# Fitting a Minibinder to a DUF2087 Protein

The starting design is an 87-residue minibinder that rests helices and a connecting loop against its target, a DUF2087 domain-containing protein from Fusibacter ferrireducens.

Target sequence: MQQGIERFLDEEGKLKLWPAKKAVQEQIYAHLAQKFTPGRDYTEHEVNAILASWHTFGDLFLLRRGLIESGWLLRERNGSRYWRNPERNEEQA

Starting binder: GEEEEEEEEDIDLDERDEAIEKKFREYVKEAEKKARNAGNTEEIVAIFREMLREFRDDIRERFGVDYLFTDESAKAMAIKFYYARNQ

Predicted complex (target, then binder):
Amino acid sequence: MQQGIERFLDEEGKLKLWPAKKAVQEQIYAHLAQKFTPGRDYTEHEVNAILASWHTFGDLFLLRRGLIESGWLLRERNGSRYWRNPERNEEQA
Amino acid sequence: GEEEEEEEEDIDLDERDEAIEKKFREYVKEAEKKARNAGNTEEIVAIFREMLREFRDDIRERFGVDYLFTDESAKAMAIKFYYARNQ
Repeated sequence: MQQGIERFLDEEGKLKLWPAKKAVQEQIYAHLAQKFTPGRDYTEHEVNAILASWHTFGDLFLLRRGLIESGWLLRERNGSRYWRNPERNEEQA
Repeated sequence: GEEEEEEEEDIDLDERDEAIEKKFREYVKEAEKKARNAGNTEEIVAIFREMLREFRDDIRERFGVDYLFTDESAKAMAIKFYYARNQ
């Protein structure tokens, strides 16, 4: 369970507010990364659909960039394939 | 080998994403200008819903990228605008 970010999530666990502090943003990226299955490849459309399902405020490209820049998601340079970074194991089951 | 030494413009994926993000912020700013004259919350939601639809169509045409949103996205933006309007 991600602690310290509950006030930014709704009751279903969807991100409803975007925090100003980068430290909290990093916790949110870790939370969002859990919605992606390790070892599975995703198209860009699939990534966008997952992000659209797990936040409410419409700025999905902000979230995708953050996941890429934080190293939680990796992608081909041409965007043909996204996958969860195997070197960033998360502990939440 | 040396493929394609020179072509018409290629958009780097990072540059594409930066452009999309800038367009999104531009659309939001325009919607906020319209929302300042809105008389009630329902009008504000409608303004943001319309903006999201226009942004989706624009991004698809310019970049071939699908933007997904829900009515909840428009409501969330309207709520954020409503609480910030005293600035």

The binder's first helix faces the target's Arg64, Arg65 and Arg75. Its second helix and the following loop gather around target Phe61, and its third helix meets target Thr56. Every structure and outcome here is computed from models of the pair, not measured. Each variant is compared with its parent, the best design up to that point.

## The loop and the first helix

Q: In the binder's loop, Tyr67 hydrogen-bonds to the backbone of target Gly58 and lies against Leu60 and Phe61, while Leu68 contacts target His45, Ala49 and Ala52. What does Y67V/L68P do?

A: Predicted binding is reduced. Val67 keeps only target Phe61, and Pro68 shifts to Ala52 and Leu60. The lost hydrogen bond, smaller side chains or proline's rigidity could each contribute.

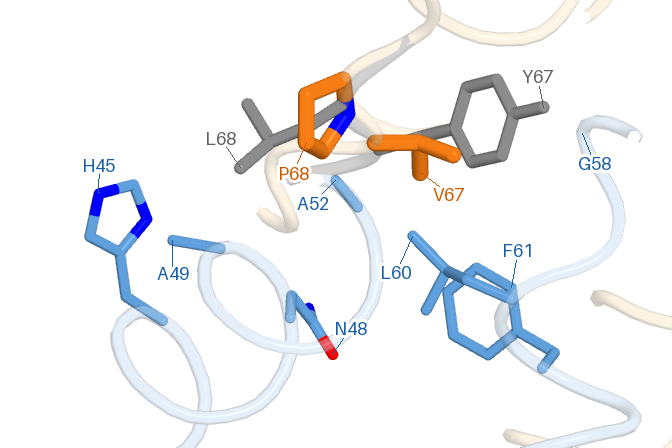
Y67V/L68P near target His45, Ala52, Gly58 and Phe61, with old side chains gray, new ones orange and target residues blue. Only one of the repeated predictions is pictured each time, with dashes for its possible hydrogen bonds; the description keeps to bonds found in a majority of the models.

Q: Binder Arg16 forms a salt bridge with target Glu44 but sits near the like charges of Arg64 and Arg75. How does R16Y fare?

A: It underperforms badly in silico, and no reliable bound arrangement emerges. Tyrosine cannot supply a positive partner for Glu44, which may matter more than relieving the repulsion.

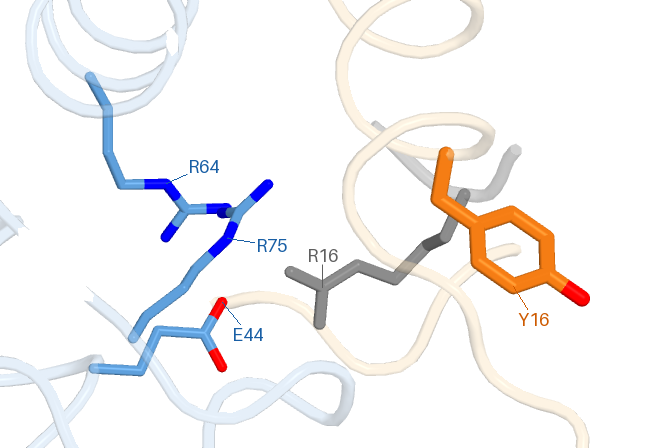
R16Y with target Glu44, Arg64 and Arg75.

Q: R16Q/F24M puts glutamine at that same salt bridge and also replaces binder Phe24, which rests on target Gly58 and Asp59. What happens?

A: Predicted binding falls sharply, and the binder's placement is again uncertain. This fits a need for positive charge at position 16, though Met24 may share responsibility.

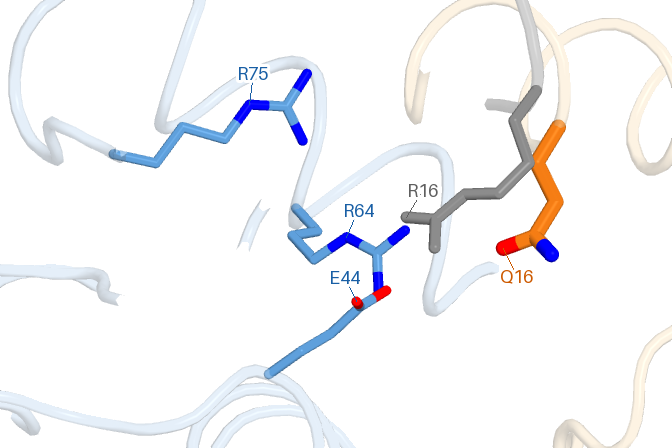
R16Q with target Glu44, Arg64 and Arg75.

Q: Binder Asp66 hydrogen-bonds to target His45 and, through backbone, to Asn48, while binder Ser73 bonds to the backbone of target Thr56. What about D66E/S73G?

A: This variant underperforms in silico. Glu66 still touches His45 but loses the hydrogen bonds, and Gly73 meets Thr56 backbone to backbone. Glutamate may be too long here, or glycine may loosen the third helix.

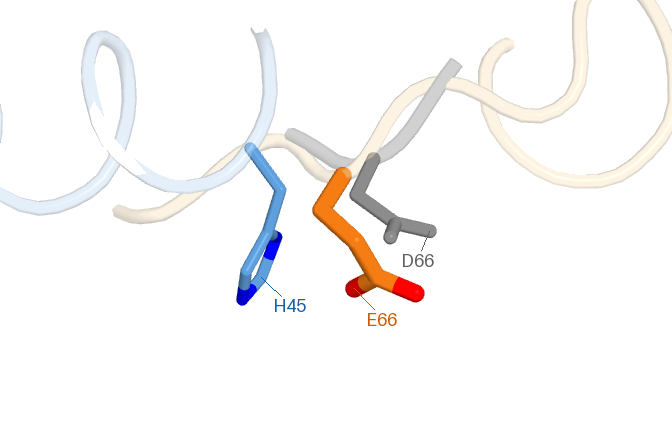
D66E beside target His45.

## Around the target's Phe61 and arginines

Q: Binder Ile20 and Val65 both lean on target Phe61. Where does I20G/V65E lead?

A: Predicted binding is improved, and this becomes the parent. Gly20 only grazes Phe61. Glu65 keeps that contact and adds a salt bridge to target Arg64 and a hydrogen bond to Asn48, despite the nearby negative charge of Glu44. These bonds plausibly help, as might the room glycine leaves, but the substitutions cannot be credited separately.

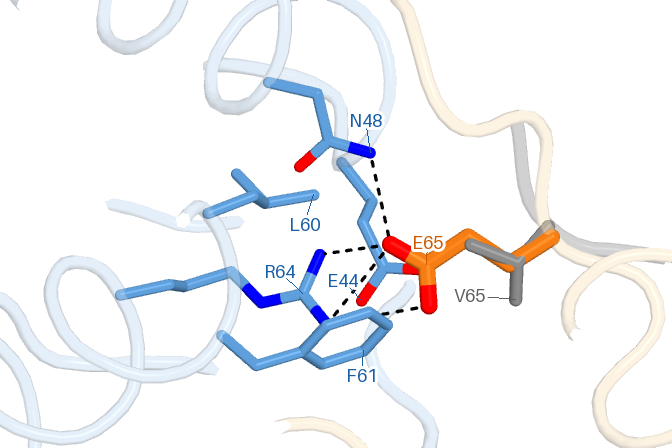
V65E among target Glu44, Asn48, Phe61 and Arg64.

Q: Binder Asp17 forms salt bridges with target Arg64 and Arg75 and touches Arg65. What is the effect of D17Y?

A: Predicted binding drops steeply, with no dependable docked structure. A bulky neutral ring probably leaves the clustered arginines without their counter-charge, and may crowd them too.

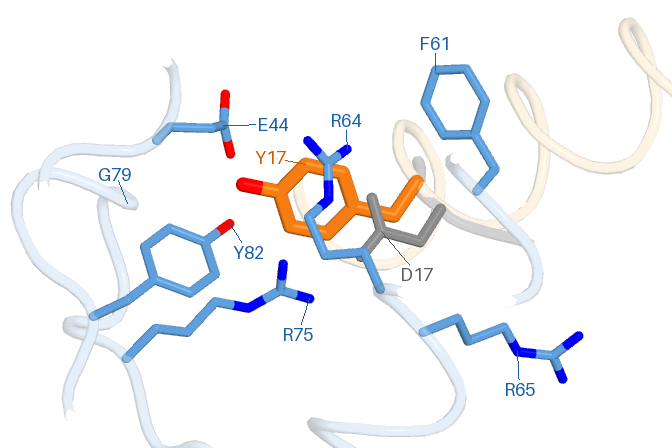
D17Y laid onto the parent's pose, near target Arg64, Arg65 and Arg75.

Q: Binder Asp14 pairs with target Arg75, and Gly20 hardly reaches target Phe61. How does D14W/G20I compare?

A: It underperforms the parent in silico. Trp14 lies against target Arg65, Ile68 and Glu69, and Ile20 regains Phe61. The added packing apparently does not repay the lost salt bridge, although restoring isoleucine could carry its own cost.

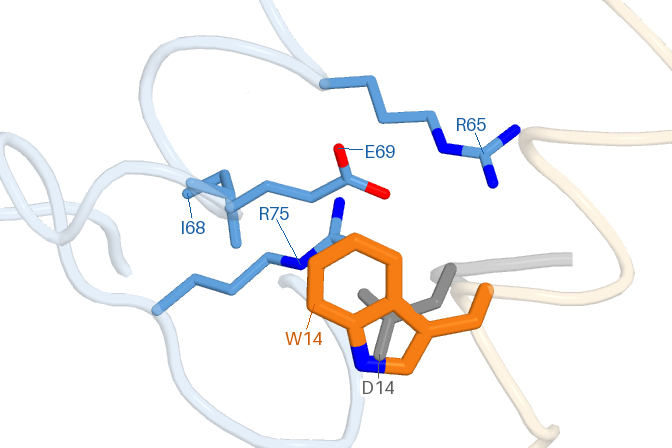
D14W with target Arg65, Ile68, Glu69 and Arg75.

Q: Binder Asp17 and Glu65 both pair with target Arg64, and Asp17 also with Arg75. What follows from D17N/E65S?

A: A large reduction in predicted binding. Asn17 hydrogen-bonds to target Arg64 and Ser65 to Glu44, but the salt bridges from both positions are gone. Neutral polar groups seem to be poor stand-ins for acids at this positive patch.

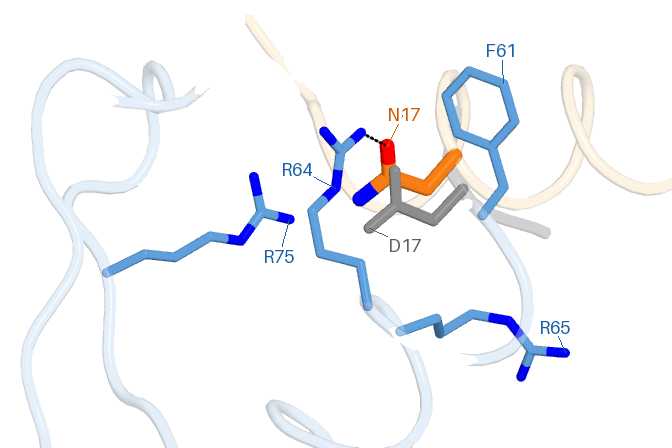
D17N near target Phe61, Arg64, Arg65 and Arg75.

Q: Phe55, on the binder's second helix, sits against target Phe61. What does F55Q change?

A: The variant underperforms by a wide margin in silico. Gln55 scarcely contacts Phe61, and binder Glu65 loses both that ring and its salt bridge to target Arg64. The phenylalanine likely provides aromatic packing and also helps position the loop.

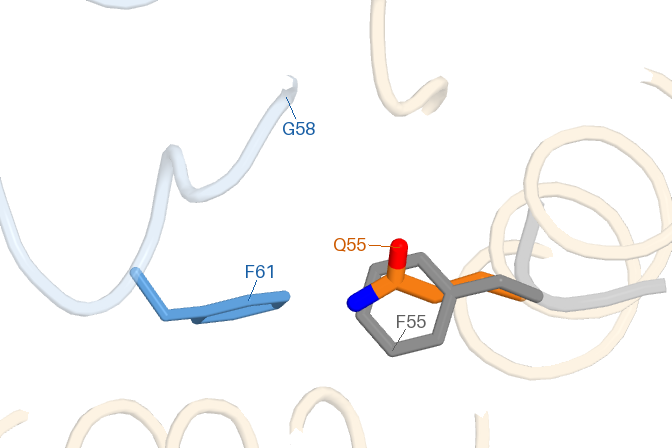
F55Q near target Gly58 and Phe61.

Q: D17E/F24L lengthens the binder acid facing target Arg64 and Arg75 and trims the side chain resting on target Gly58 and Asp59. What is the result?

A: Predicted binding is reduced. Glu17 retains the salt bridges and adds contact with target Phe61, while Leu24 keeps Asp59 but loses Gly58. A flat ring may suit the exposed glycine backbone better, or the longer acid may fit less well.

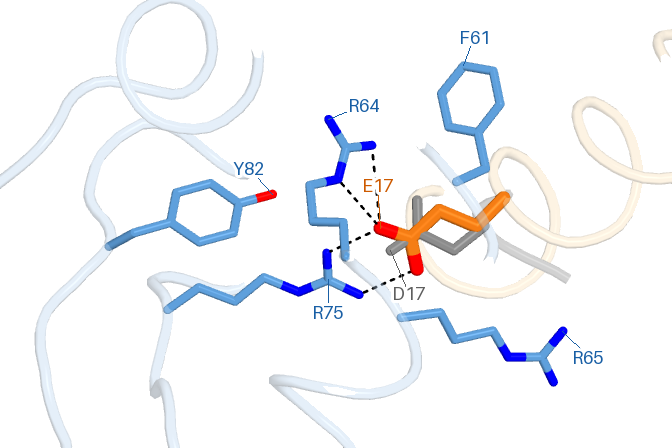
D17E with target Phe61, Arg64, Arg65 and Arg75.

## The third helix and the central patch

Q: Binder Ala76 makes a simple packing contact with target Thr56. How does A76N do?

A: It outperforms the parent in silico and is carried forward. Asn76 hydrogen-bonds to the Thr56 side chain and to the backbones of target Lys16 and Thr56, while binder Ser73 gains contact with target Phe57. An amide can both donate and accept hydrogen bonds, which probably suits these exposed loops.

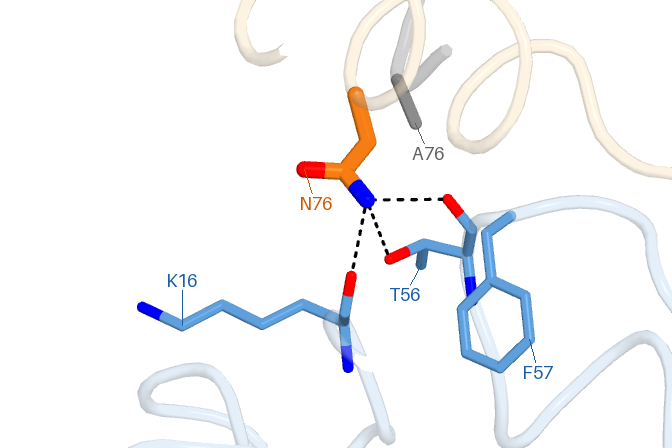
A76N with target Lys16, Thr56 and Phe57.

Q: Binder Glu18 now touches target Arg65 and forms a salt bridge with it, and binder Phe55 still meets target Phe61. What comes of E18D/F55L?

A: Predicted binding is greatly reduced. Asp18 preserves the salt bridge, but Leu55 makes no lasting contact with the target. Together with F55Q, this suggests that position 55 needs the ring's reach, though the shorter acid may also contribute.

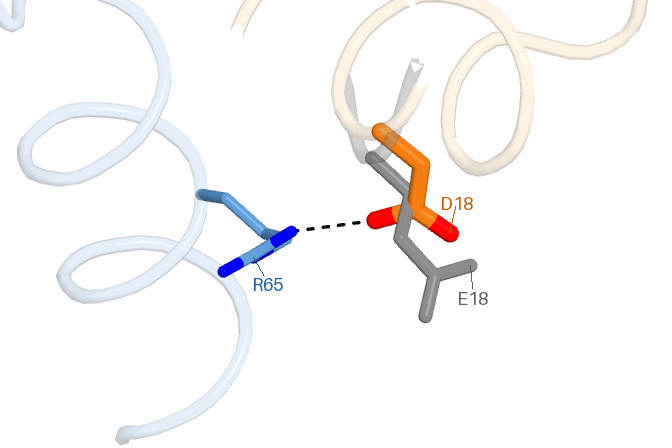
E18D beside target Arg65.

Q: Binder Asn76 is hydrogen-bonded to target Lys16 and Thr56. What happens with N76I?

A: The variant underperforms heavily in silico. Ile76 touches Thr56 but cannot make the amide's bonds, and binder Glu72 loses its own contact with Thr56. Compared with alanine and isoleucine, asparagine appears to be favored for its polar group rather than its bulk.

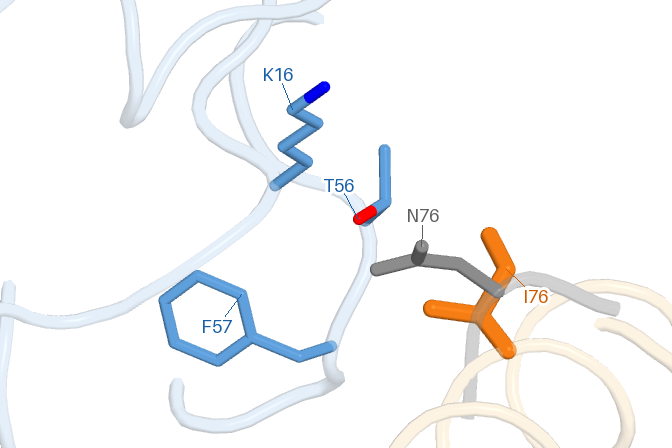
N76I with target Lys16, Thr56 and Phe57.

Q: Binder Phe24 covers target Gly58 and Asp59, and binder Glu65 bonds to target Asn48 and Arg64. How does F24L/E65Q turn out?

A: Predicted binding is much reduced. Leu24 again loses Gly58, while Gln65 trades the Arg64 salt bridge for a hydrogen bond and lets go of Asn48. Glutamine nearly matches glutamate in shape, so charge may matter here, but the effect of Leu24 cannot be separated out.

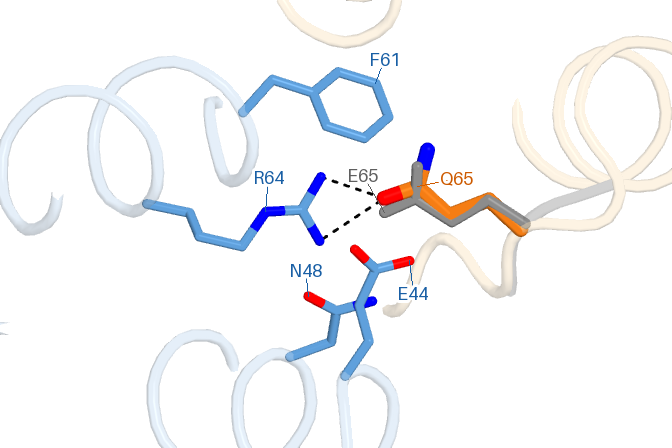
E65Q near target Glu44, Asn48, Phe61 and Arg64.

## Along the first helix

Q: Binder Glu21 touches target Leu62 and forms a salt bridge with Arg65. What does the charge reversal E21R do?

A: It underperforms in silico. Arg21 lies against target Phe61 and Leu62, but the salt bridge disappears. Another positive charge is probably a poor match for this arginine-rich surface.

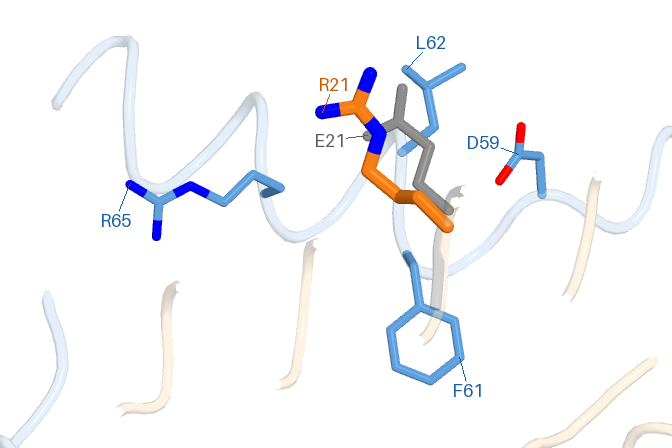
E21R with target Asp59, Phe61, Leu62 and Arg65.

Q: At the start of this helix, binder Asp12 has no consistent target contact, and Leu13 rests on target Arg75 and Asn78. What about D12P/L13A?

A: Predicted binding is improved, and both substitutions are kept. Pro12 brushes target Arg77 and Asn78. Ala13 still touches Arg75 and forms a backbone-to-backbone hydrogen bond with Arg77, while binder Arg16 gains a bond to the backbone of Asn78. A smaller side chain may let the chains draw closer, and proline may steady the start of the helix.

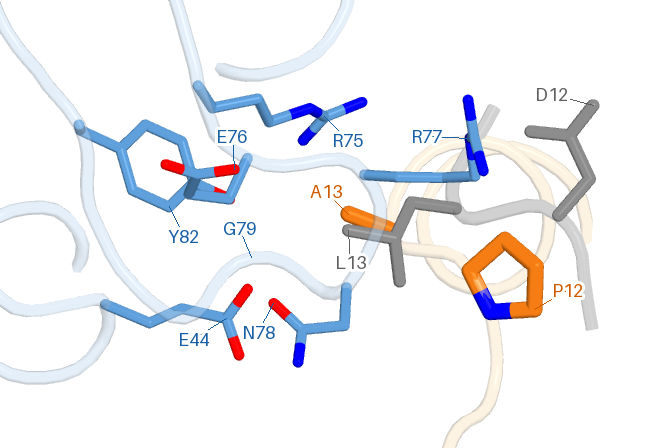
D12P/L13A beside target Arg75, Arg77 and Asn78.

## What the target wants

The best design overall carries D12P/L13A/I20G/V65E/A76N. It far outperforms the starting design in silico, and its interface is predicted with confidence.

Final binder: GEEEEEEEEDIPADERDEAGEKKFREYVKEAEKKARNAGNTEEIVAIFREMLREFRDDIRERFGEDYLFTDESAKNMAIKFYYARNQ

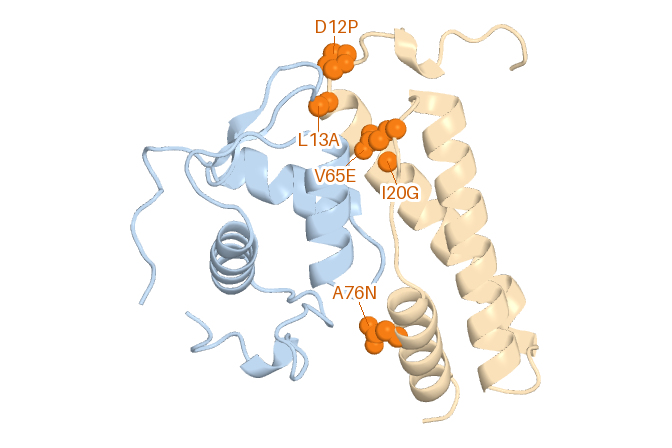
The final complex, with the target pale blue, the binder pale orange and side chains that differ from the start as orange spheres.

The predictions favor acids at binder positions 14, 17, 21 and 65, facing the target's Arg64, Arg65 and Arg75, with binder Arg16 answering target Glu44. They also favor phenylalanine at binder position 55 against target Phe61, and asparagine at 76 to hydrogen-bond with the target's Lys16 and Thr56.

Less certainly, since these positions change only in pairs, the models prefer to keep binder Phe24 over target Gly58 and to retain Asp66, Tyr67 and Leu68 in the loop. The same caution applies to Pro12, Ala13 and Gly20, and to the acids at 14 and 65.

Predicted binding suffers when the binder's salt-bridging residues are neutralized or reversed, when Phe55 loses its ring, or when a branched hydrophobic side chain replaces Asn76. Across these variants, extra packing does not make up for a lost salt bridge.